Mutation analysis of a minibinder against a bacterial MABP domain-containing protein

Target, a bacterial MABP domain-containing protein: MATPIQQLTNQVDDNPGPKYQPPWDFLPVDTNTGVGGKYIYIGYISGDSNPVTSINFVAYSQAQANPPSGWSWTGQDLKQGAGGKFIYMIWKNGEPGKQPISALQLLVTNQPSPPYIAGYEAINQDLNQGAGGPYIWPYYSTTVQMQAKAEAILVKE

Starting design, a 94-residue minibinder: MRKVILYLAVYDKEGNGPFYDSVEFEFEDKKSGIKKANEKLKKVIKEFFKKFGVDKVDFDDLSKVDTGDYIFKINLYVFDSDGNLLQISPAYLN

Predicted structure:
């Protein structure tokens, strides 16, 4: 069974990253890709202790002081310094009857709707909404595992 | 044509860095295209590793690579001609 994600965070910096920050691992995609502003990355810790069971991204016309009721967040605007919407990652842990989320991915693309990714569910929120860059689509999975041991980094037939 | 996006990052173990790079290219969806894509990927990865003093890369077993005082993060994304993501291949070496 895929190891769940148990914690989520953001890393923000003036320089390209993500910077090494144990025990966190980070997705390689800057949420401000193509639009300037701060370099902002989504980080995670995998583990079985209080698994993440829901992830969403929500966009607002103005900065928010609190997450939606019942959701966790870091409070980090994923567009800091770039313009466009204020966009936040939100999540829940340990929801009864829900499958643990084991993977999260970001896809930079010119496609105005999230393309299909086997094993993943798209979250229909462009992380560059209103900012004028490429589309950045989030995806989660309950079956694919983050951070597999490196076996091969080559195109499969 | 299928497409590759390769993300490359290197950190020292004190967290300094990263040196960050990405490479994107298209290739033909057939055996000869896949072979050419893989030769290009190997060349790019070898050149990236060499910048940080890593002269030997075992593409059959990346865990054998001596990364010295560095941590390498590599993510390969492969798309079909319609833009659907076919493959995500993460690698983390330290």
């Amino acid at each position: 069974m895929a190891t769940p994600i148990q914690q989520l965070t953001n890393q923000v910096d003036d320089n390209p990253g993500p910077k090494y920050q144990p025990p966190w691992d980070f997705l390689p995609v800057d949420t401000n890709t193509g639009v300037g502003g701060k370099y902002i990355y989504i980080g995670y810790i995998s583990g079985d202790s209080n698994p993440v069971t829901s992830i969403n991204f929500v966009a607002y016309s103005q900065a928010q002081a609190n997450p939606p009721s019942g959701w966790s967040w870091t409070g980090q605007d994923l567009k800091q310094g770039a313009g466009g919407k204020f966009i936040y990652m939100i999540w829940k842990n340990g929801e009864p009857g829900k499958q643990p989320i084991s993977a999260l991915q970001l896809l930079v693309t010119n496609q105005p709707s999230p393309p299909y990714i086997a094993g993943y569910e798209a979250i229909n929120q462009d992380l560059n909404q209103g900012a004028g860059g490429p589309y950045i689509w989030p995806y989660y999975s309950t079956t694919v595992q983050m951070q597999a041991k490196a076996e091969a980094i080559l195109v499969k037939e | 044509m299928r497409k590759v996006i390769l993300y490359l990052a290197v950190y020292d173990k004190e967290g300094n860095g990263p040196f960050y790079d990405s490479v994107e290219f298209e290739f033909e969806d057939k055996k000869s295209g896949i072979k050419k894509a893989n030769e290009k990927l190997k060349k790019v990865i070898k050149e990236f590793f060499k910048k940080f003093g890593v002269d030997k890369v075992d593409f059959d077993d990346l865990s054998k690579v001596d990364t010295g005082d560095y941590i390498f993060k590599i993510n390969l994304y492969v798309f079909d001609s319609d833009g659907n993501l076919l493959q995500i291949s993460p690698a983390y070496l330290n």

Much of the site lies along the target's C-terminal loop, where Ile153, Leu154 and Val155 form a hydrophobic run that meets the binder's first helix and its sheet. The binder also reaches target loop residues from Pro16 to Pro28, and a patch comprising target Gln105, Leu107, Gln111, Ile117 and Tyr120. All structures and binding outcomes here come from computation, with no experimental measurement behind them. Each variant is built on and compared with the reference, meaning the best design so far, which is initially the starting design. Mutations always refer to binder residues.

Ile34→Leu/Gly83→Asn leaves predicted binding essentially unchanged. In the binder's first helix, Leu34 rests against target Val155 and Glu157 just as isoleucine does, a conservative exchange between aliphatic side chains of equal size. In a binder loop, the backbone hydrogen bond from Gly83 to target Gln111 gives way to a glancing contact by Asn83, and elsewhere binder Ala91 loses its packing against target Ala150. These changes appear tolerable together, but the reference stays as it is.

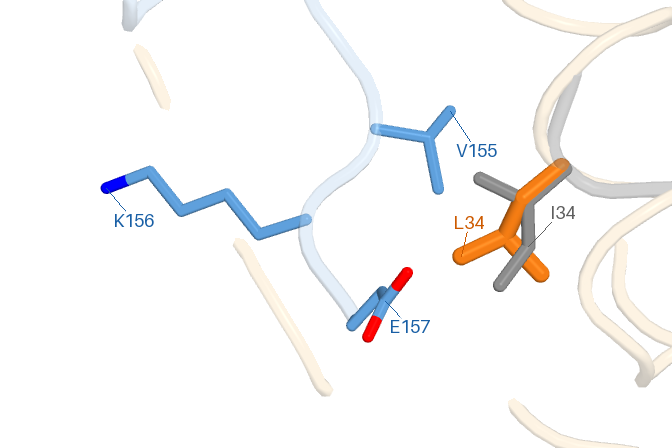
Ile34→Leu beside target Val155, Lys156 and Glu157, with the old binder laid onto the new pose, the old side chain in gray, the new one in orange and target residues in blue. Only one of the repeated predictions is pictured each time, with dashes for its possible hydrogen bonds; the description keeps to bonds found in a majority of the models.

With Asn38→Leu/Gln87→Asp, predicted binding is reduced. In the reference, binder Asn38 in the first helix hydrogen bonds to the backbone of target Val155, while binder Gln87 in the fourth strand bonds to the backbone of target Leu154 and Lys156. The variant has no reliable bound arrangement to inspect. A leucine side chain cannot hydrogen bond, and aspartate is shorter than glutamine and lacks its donor group, so either mutation could loosen the hold on the target's main chain. Neither is kept.

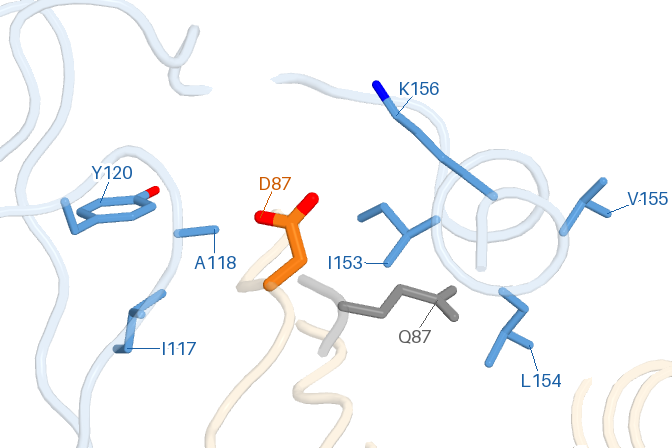
Gln87→Asp with target Ile117, Ala118, Tyr120 and the stretch from Ile153 to Lys156.

Arg2→Lys/Leu85→Glu is predicted to impair binding. Binder Arg2, in the first strand, only grazes target Val155 and Lys156, whereas binder Leu85 packs against target Ile117 from a loop. The variant cannot be placed on the target with confidence. Lysine preserves the positive charge at position 2, making a carboxylate beside a hydrophobic target residue the likelier problem, though the pair does not separate the two effects. The reference is retained.

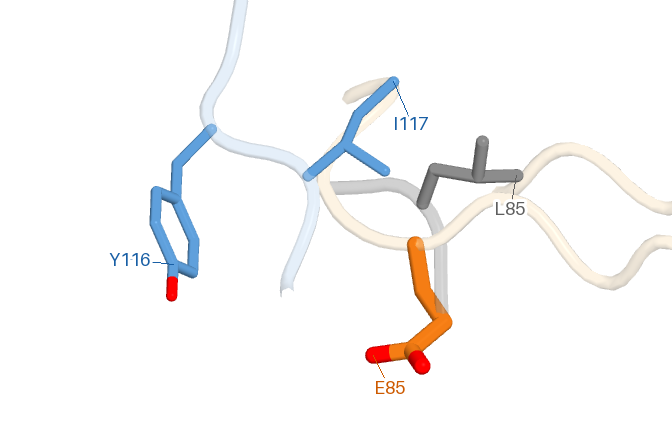
Leu85→Glu next to target Tyr116 and Ile117.

For Leu41→Arg/Asp82→Glu, predicted binding is reduced, and the pair is dropped. Binder Leu41 sits in the first helix, in light contact with target Ile153, Leu154 and Val155. Binder Asp82, in a loop, bonds to target Gln111 through its backbone, which glutamate could in principle also do. No dependable pose emerges, so the explanation is tentative: arginine may bring a long, charged side chain into a nonpolar region that cannot compensate for its loss of water.

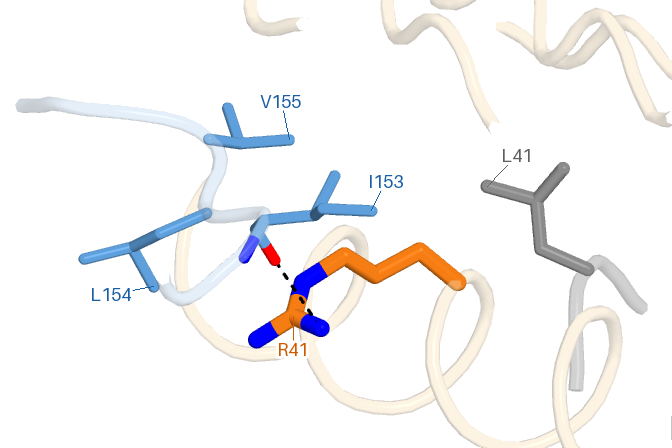
Leu41→Arg alongside target Ile153, Leu154 and Val155.

The variant Leu62→Gln/Ala91→Gly is predicted to impair binding. Binder Leu62, in a loop, and Ala91, in the fourth strand, both lie against target Ala150 and Ile153 in the reference. Glutamine makes one position polar, while glycine removes a methyl group and adds flexibility at the other. Both could erode the nonpolar surface around target Ile153, although the variant's placement is too uncertain to show this. Leucine and alanine stay.

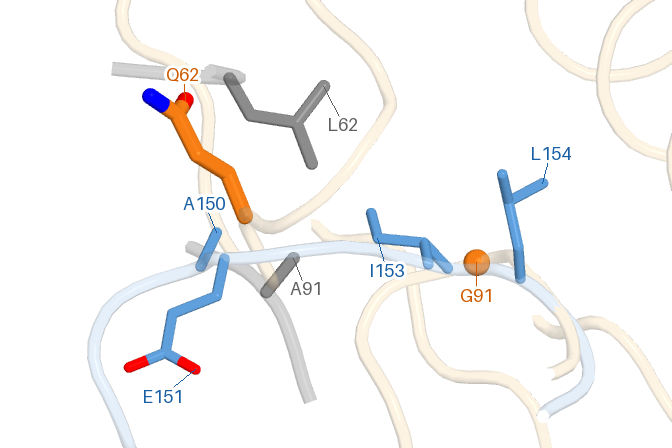
Leu62→Gln/Ala91→Gly, with the variant laid onto the earlier design's pose, near target Ala150, Glu151, Ile153 and Leu154.

Tyr77→Leu/Ser89→Val reduces predicted binding. In the reference, binder Tyr77 in the third strand hydrogen bonds to target Gln105, and binder Ser89 in the fourth strand merely brushes target Ala152 and Ile153. The mutated binder finds no convincing pose. Leucine lacks both the reach and the hydroxyl of tyrosine, which offers a plausible cause, but valine may contribute too. Neither mutation is carried forward.

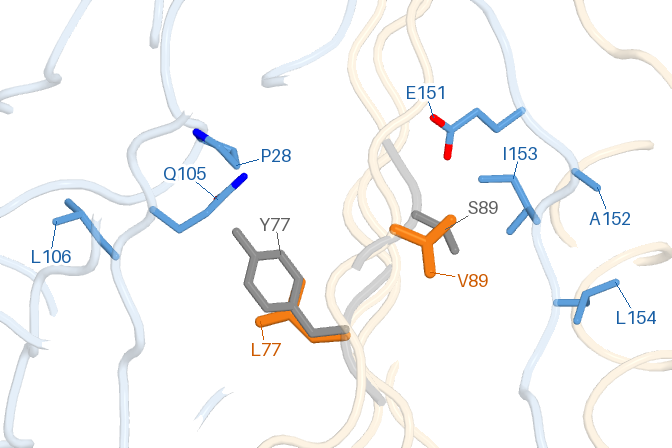
Tyr77→Leu/Ser89→Val with target Pro28, Gln105, Leu106 and Glu151 through Leu154.

With Asn75→Trp, predicted binding is greatly improved. Position 75 lies in the binder's third strand and packs against target Pro28 both before and after the mutation. The broad indole face of tryptophan is a good partner for a proline ring and probably covers it better than a small amide can. Other contacts form as well: binder Tyr20 packs against target Pro16 and hydrogen bonds to the backbone of target Pro28, and binder Asn84 bonds to the backbone of target Tyr116. Binder Ala91 gives up its contact with target Ala150. This single mutation seems to adjust how the wider interface sits, and the variant becomes the reference.

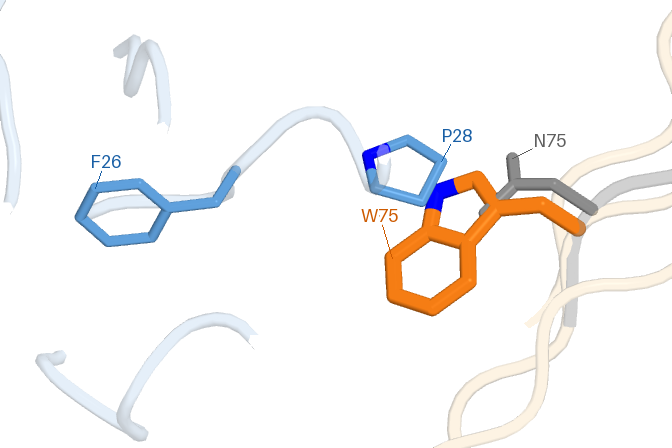
Asn75→Trp beside target Phe26 and Pro28.

Phe59→Pro, made on the Trp75 background, is predicted to impair binding. This binder loop position has only marginal contact with the target, near Ala152 as phenylalanine and near Glu151 to Ile153 as proline. Farther away, binder Lys42 leaves target Leu154, and binder Asn84 loses both its hydrogen bond and its packing with target Tyr116, although binder Leu85 gains contact with target Leu107. The effect looks indirect, perhaps from restricting the loop's backbone or removing an aromatic group that supports the fold. Phe59 is retained.

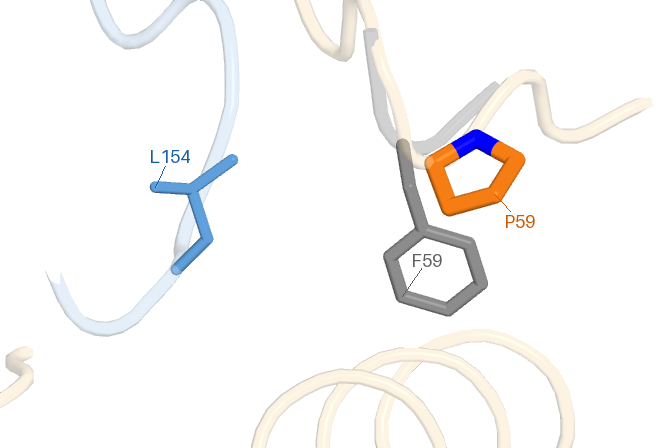
Phe59→Pro shown with target Leu154.

Predicted binding is reduced by Gly17→Trp. In the reference, this binder loop glycine makes a backbone hydrogen bond to target Lys19. Tryptophan instead bonds to the backbone of target Pro16 and lies across target Gly17, Pro18 and Lys19, while the binder's own Pro18 loses its packing against those same residues. The large side chain thus appears to displace a neighbor that already covers this surface, and the loop may also need glycine's conformational freedom. The mutation is set aside.

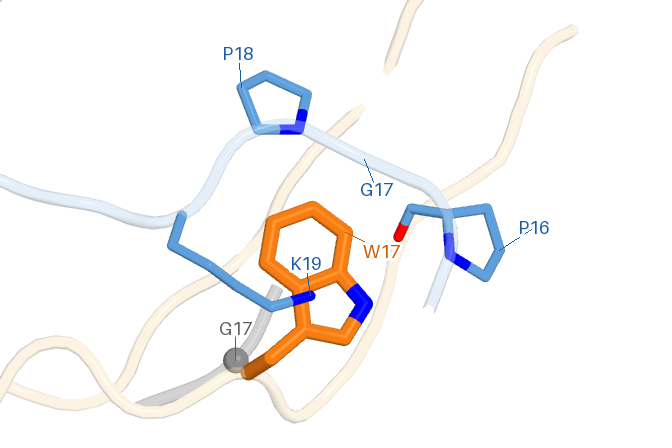
Binder Gly17→Trp by target Pro16, Gly17, Pro18 and Lys19.

Trp75→Glu/Gln87→Glu is predicted to impair binding severely, and no trustworthy complex is obtained. Glu75 removes the aromatic surface that meets target Pro28. Glu87 keeps the length of glutamine but cannot donate a side-chain hydrogen bond to the target backbone around Leu154 and Lys156. Both variants with an acid at position 87 fare poorly, which fits a need for the amide, yet each carries a second mutation that could explain the loss. The reference keeps Trp75 and Gln87.

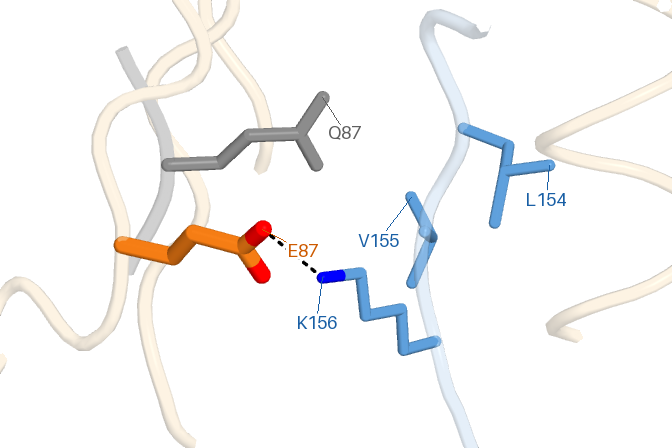
Gln87→Glu near target Leu154, Val155 and Lys156.

For Phe27→Tyr, predicted binding is reduced. Either ring, projecting from the binder's second strand, contacts target Val155, but with tyrosine present, binder Ile34 and Val78 no longer pack against that valine. The added hydroxyl may crowd this hydrophobic cluster or be too polar for it. Phenylalanine stays.

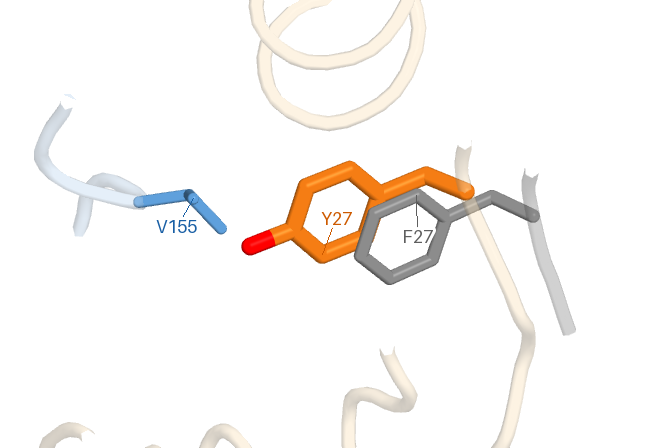
Phe27→Tyr next to target Val155.

Arg2→Tyr/Gly83→Tyr sharply reduces predicted binding. Binder Tyr2 has no persistent target contact, where arginine skims target Val155 and Lys156. Binder Tyr83 packs against target Gln111 and Pro115, which glycine hardly reaches in the current reference. However, the hydrogen bonds from binder Asp82 to target Gln111 and from binder Asn84 to target Tyr116 disappear, as does the packing of binder Ile88 against target Tyr120. Since asparagine at position 83 appears tolerated in the earlier background, tyrosine's bulk may be what disturbs the loop, though position 2 could share responsibility. Both mutations are discarded.

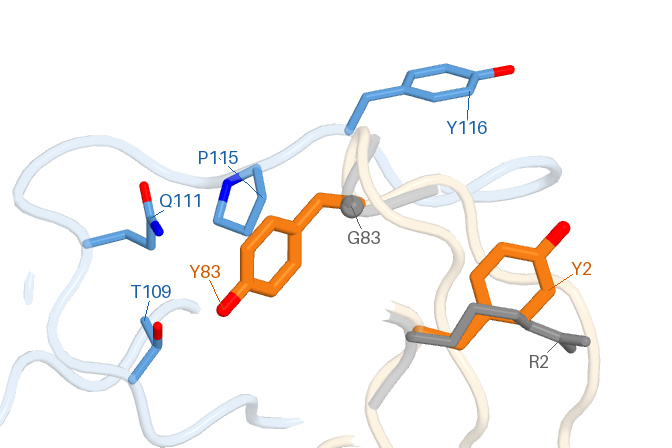
Arg2→Tyr/Gly83→Tyr, with the old binder laid onto the new pose, and target Thr109, Gln111, Pro115 and Tyr116.

With Gly15→Phe/Tyr77→Arg, predicted binding is greatly reduced, so the reference stands. Binder Phe15 turns a faint loop contact with target Tyr20 into packing. Binder Arg77 still hydrogen bonds to target Gln105 and adds a bond to the backbone of target Leu106, but lacks tyrosine's packing against target Pro28 and Gln105. Elsewhere, binder Arg2 gains a bond to the backbone of target Lys156, while binder Asn84 and Ala91 lose packing against target Tyr116 and Ile153, respectively. Taken with the Leu77 variant, this suggests that the aromatic ring matters at position 77, although neither variant isolates it.

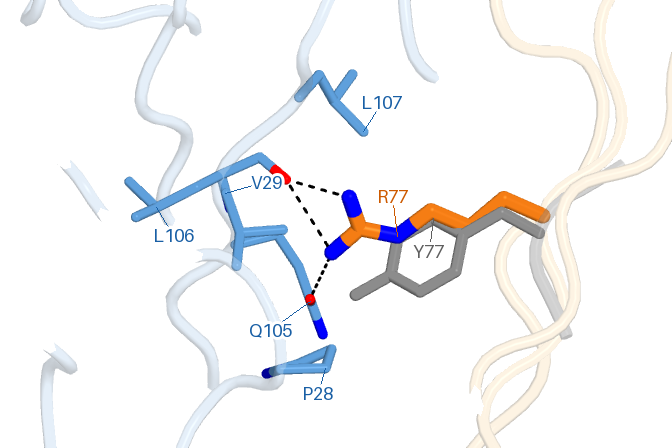
Tyr77→Arg among target Pro28, Val29, Gln105, Leu106 and Leu107.

Tyr11→Trp/Asp55→Lys is predicted to improve binding. In the binder's first strand, Trp11 preserves the hydrogen bond to the backbone of target Pro18 and the packing against target Lys19 and Tyr20, and it also packs against that proline. Binder Tyr77 and Leu85 gain contact with target Leu107, while binder Ile45 loses target Ile153. A larger ring that can still donate a hydrogen bond plausibly suits this target loop. Binder position 55 has no lasting target contact in either form, but its charge reversal could act at a distance, so the credit belongs to the pair. Both enter the new reference.

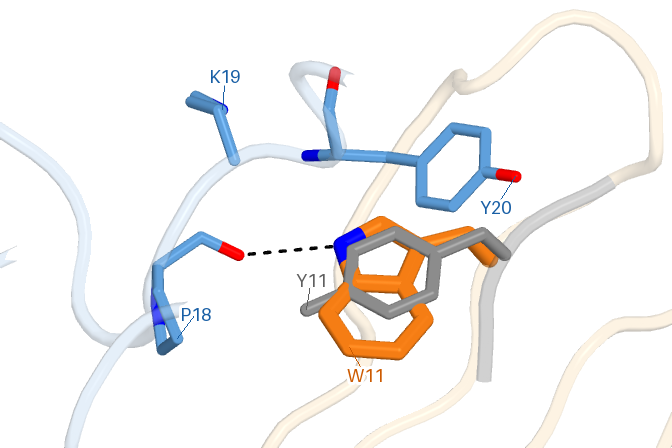
Tyr11→Trp beside target Pro18, Lys19 and Tyr20.

With Asp21→Glu/Pro90→Glu, predicted binding is improved, and both mutations are kept. Binder position 21, in the second strand, makes no consistent target contact before or after. In the fourth strand, the packing of binder Pro90 against target Gln147 is replaced by Glu90 lying close to target Asp25, a normally unfavorable pairing of like charges. Binder Ile45 regains target Ile153 and binder Tyr92 hydrogen bonds to target Tyr20, while binder Lys42 loses target Leu154. The mutated residues' own contacts do not explain the gain, though removing proline may let the strand settle differently.

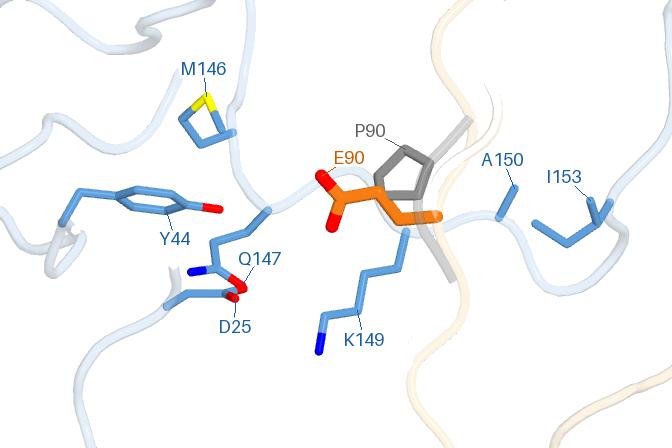
Pro90→Glu with target Asp25, Tyr44, Met146, Gln147, Lys149, Ala150 and Ile153.

This last variant is the best design overall. It carries Tyr11→Trp/Asp21→Glu/Asp55→Lys/Asn75→Trp/Pro90→Glu, its interface is confidently modelled, and its predicted binding is greatly improved over the start.

Final design: MRKVILYLAVWDKEGNGPFYESVEFEFEDKKSGIKKANEKLKKVIKEFFKKFGVKKVDFDDLSKVDTGDYIFKIWLYVFDSDGNLLQISEAYLN

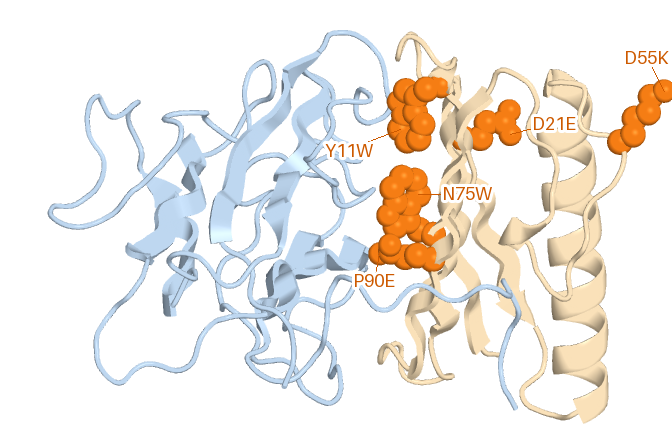
The whole final complex, with the target in pale blue, the binder in pale orange and side chains that differ from the start as orange spheres.

The predictions favor a binder that lays aromatic side chains against the target's proline-containing loops. Binder Trp75 on target Pro28 has the clearest support. Binder Trp11 along target Pro18 to Tyr20, and binder Tyr77 across target Pro28, Gln105 and Leu107, each combine a ring with a hydrogen bond, though their evidence comes from paired mutations. Binder Glu21, Lys55 and Glu90 also belong to favored pairs, with their individual roles unresolved.

Around target Ile153 to Val155, the favored designs keep a nonpolar lining that includes binder Phe27, Ile34, Leu41, Leu62 and Ala91, with the neutral amides of binder Asn38 and Gln87 holding the target backbone. They also keep hydrophobic binder Leu85 against target Leu107 and Ile117. The predictions argue against adding charge or polarity at these nonpolar contacts, and against an acid at binder position 75 or 87 or a proline at 59. They also disfavor bulky rings in place of binder Gly17 and probably Gly83, where new contacts come at the expense of those made by neighboring residues.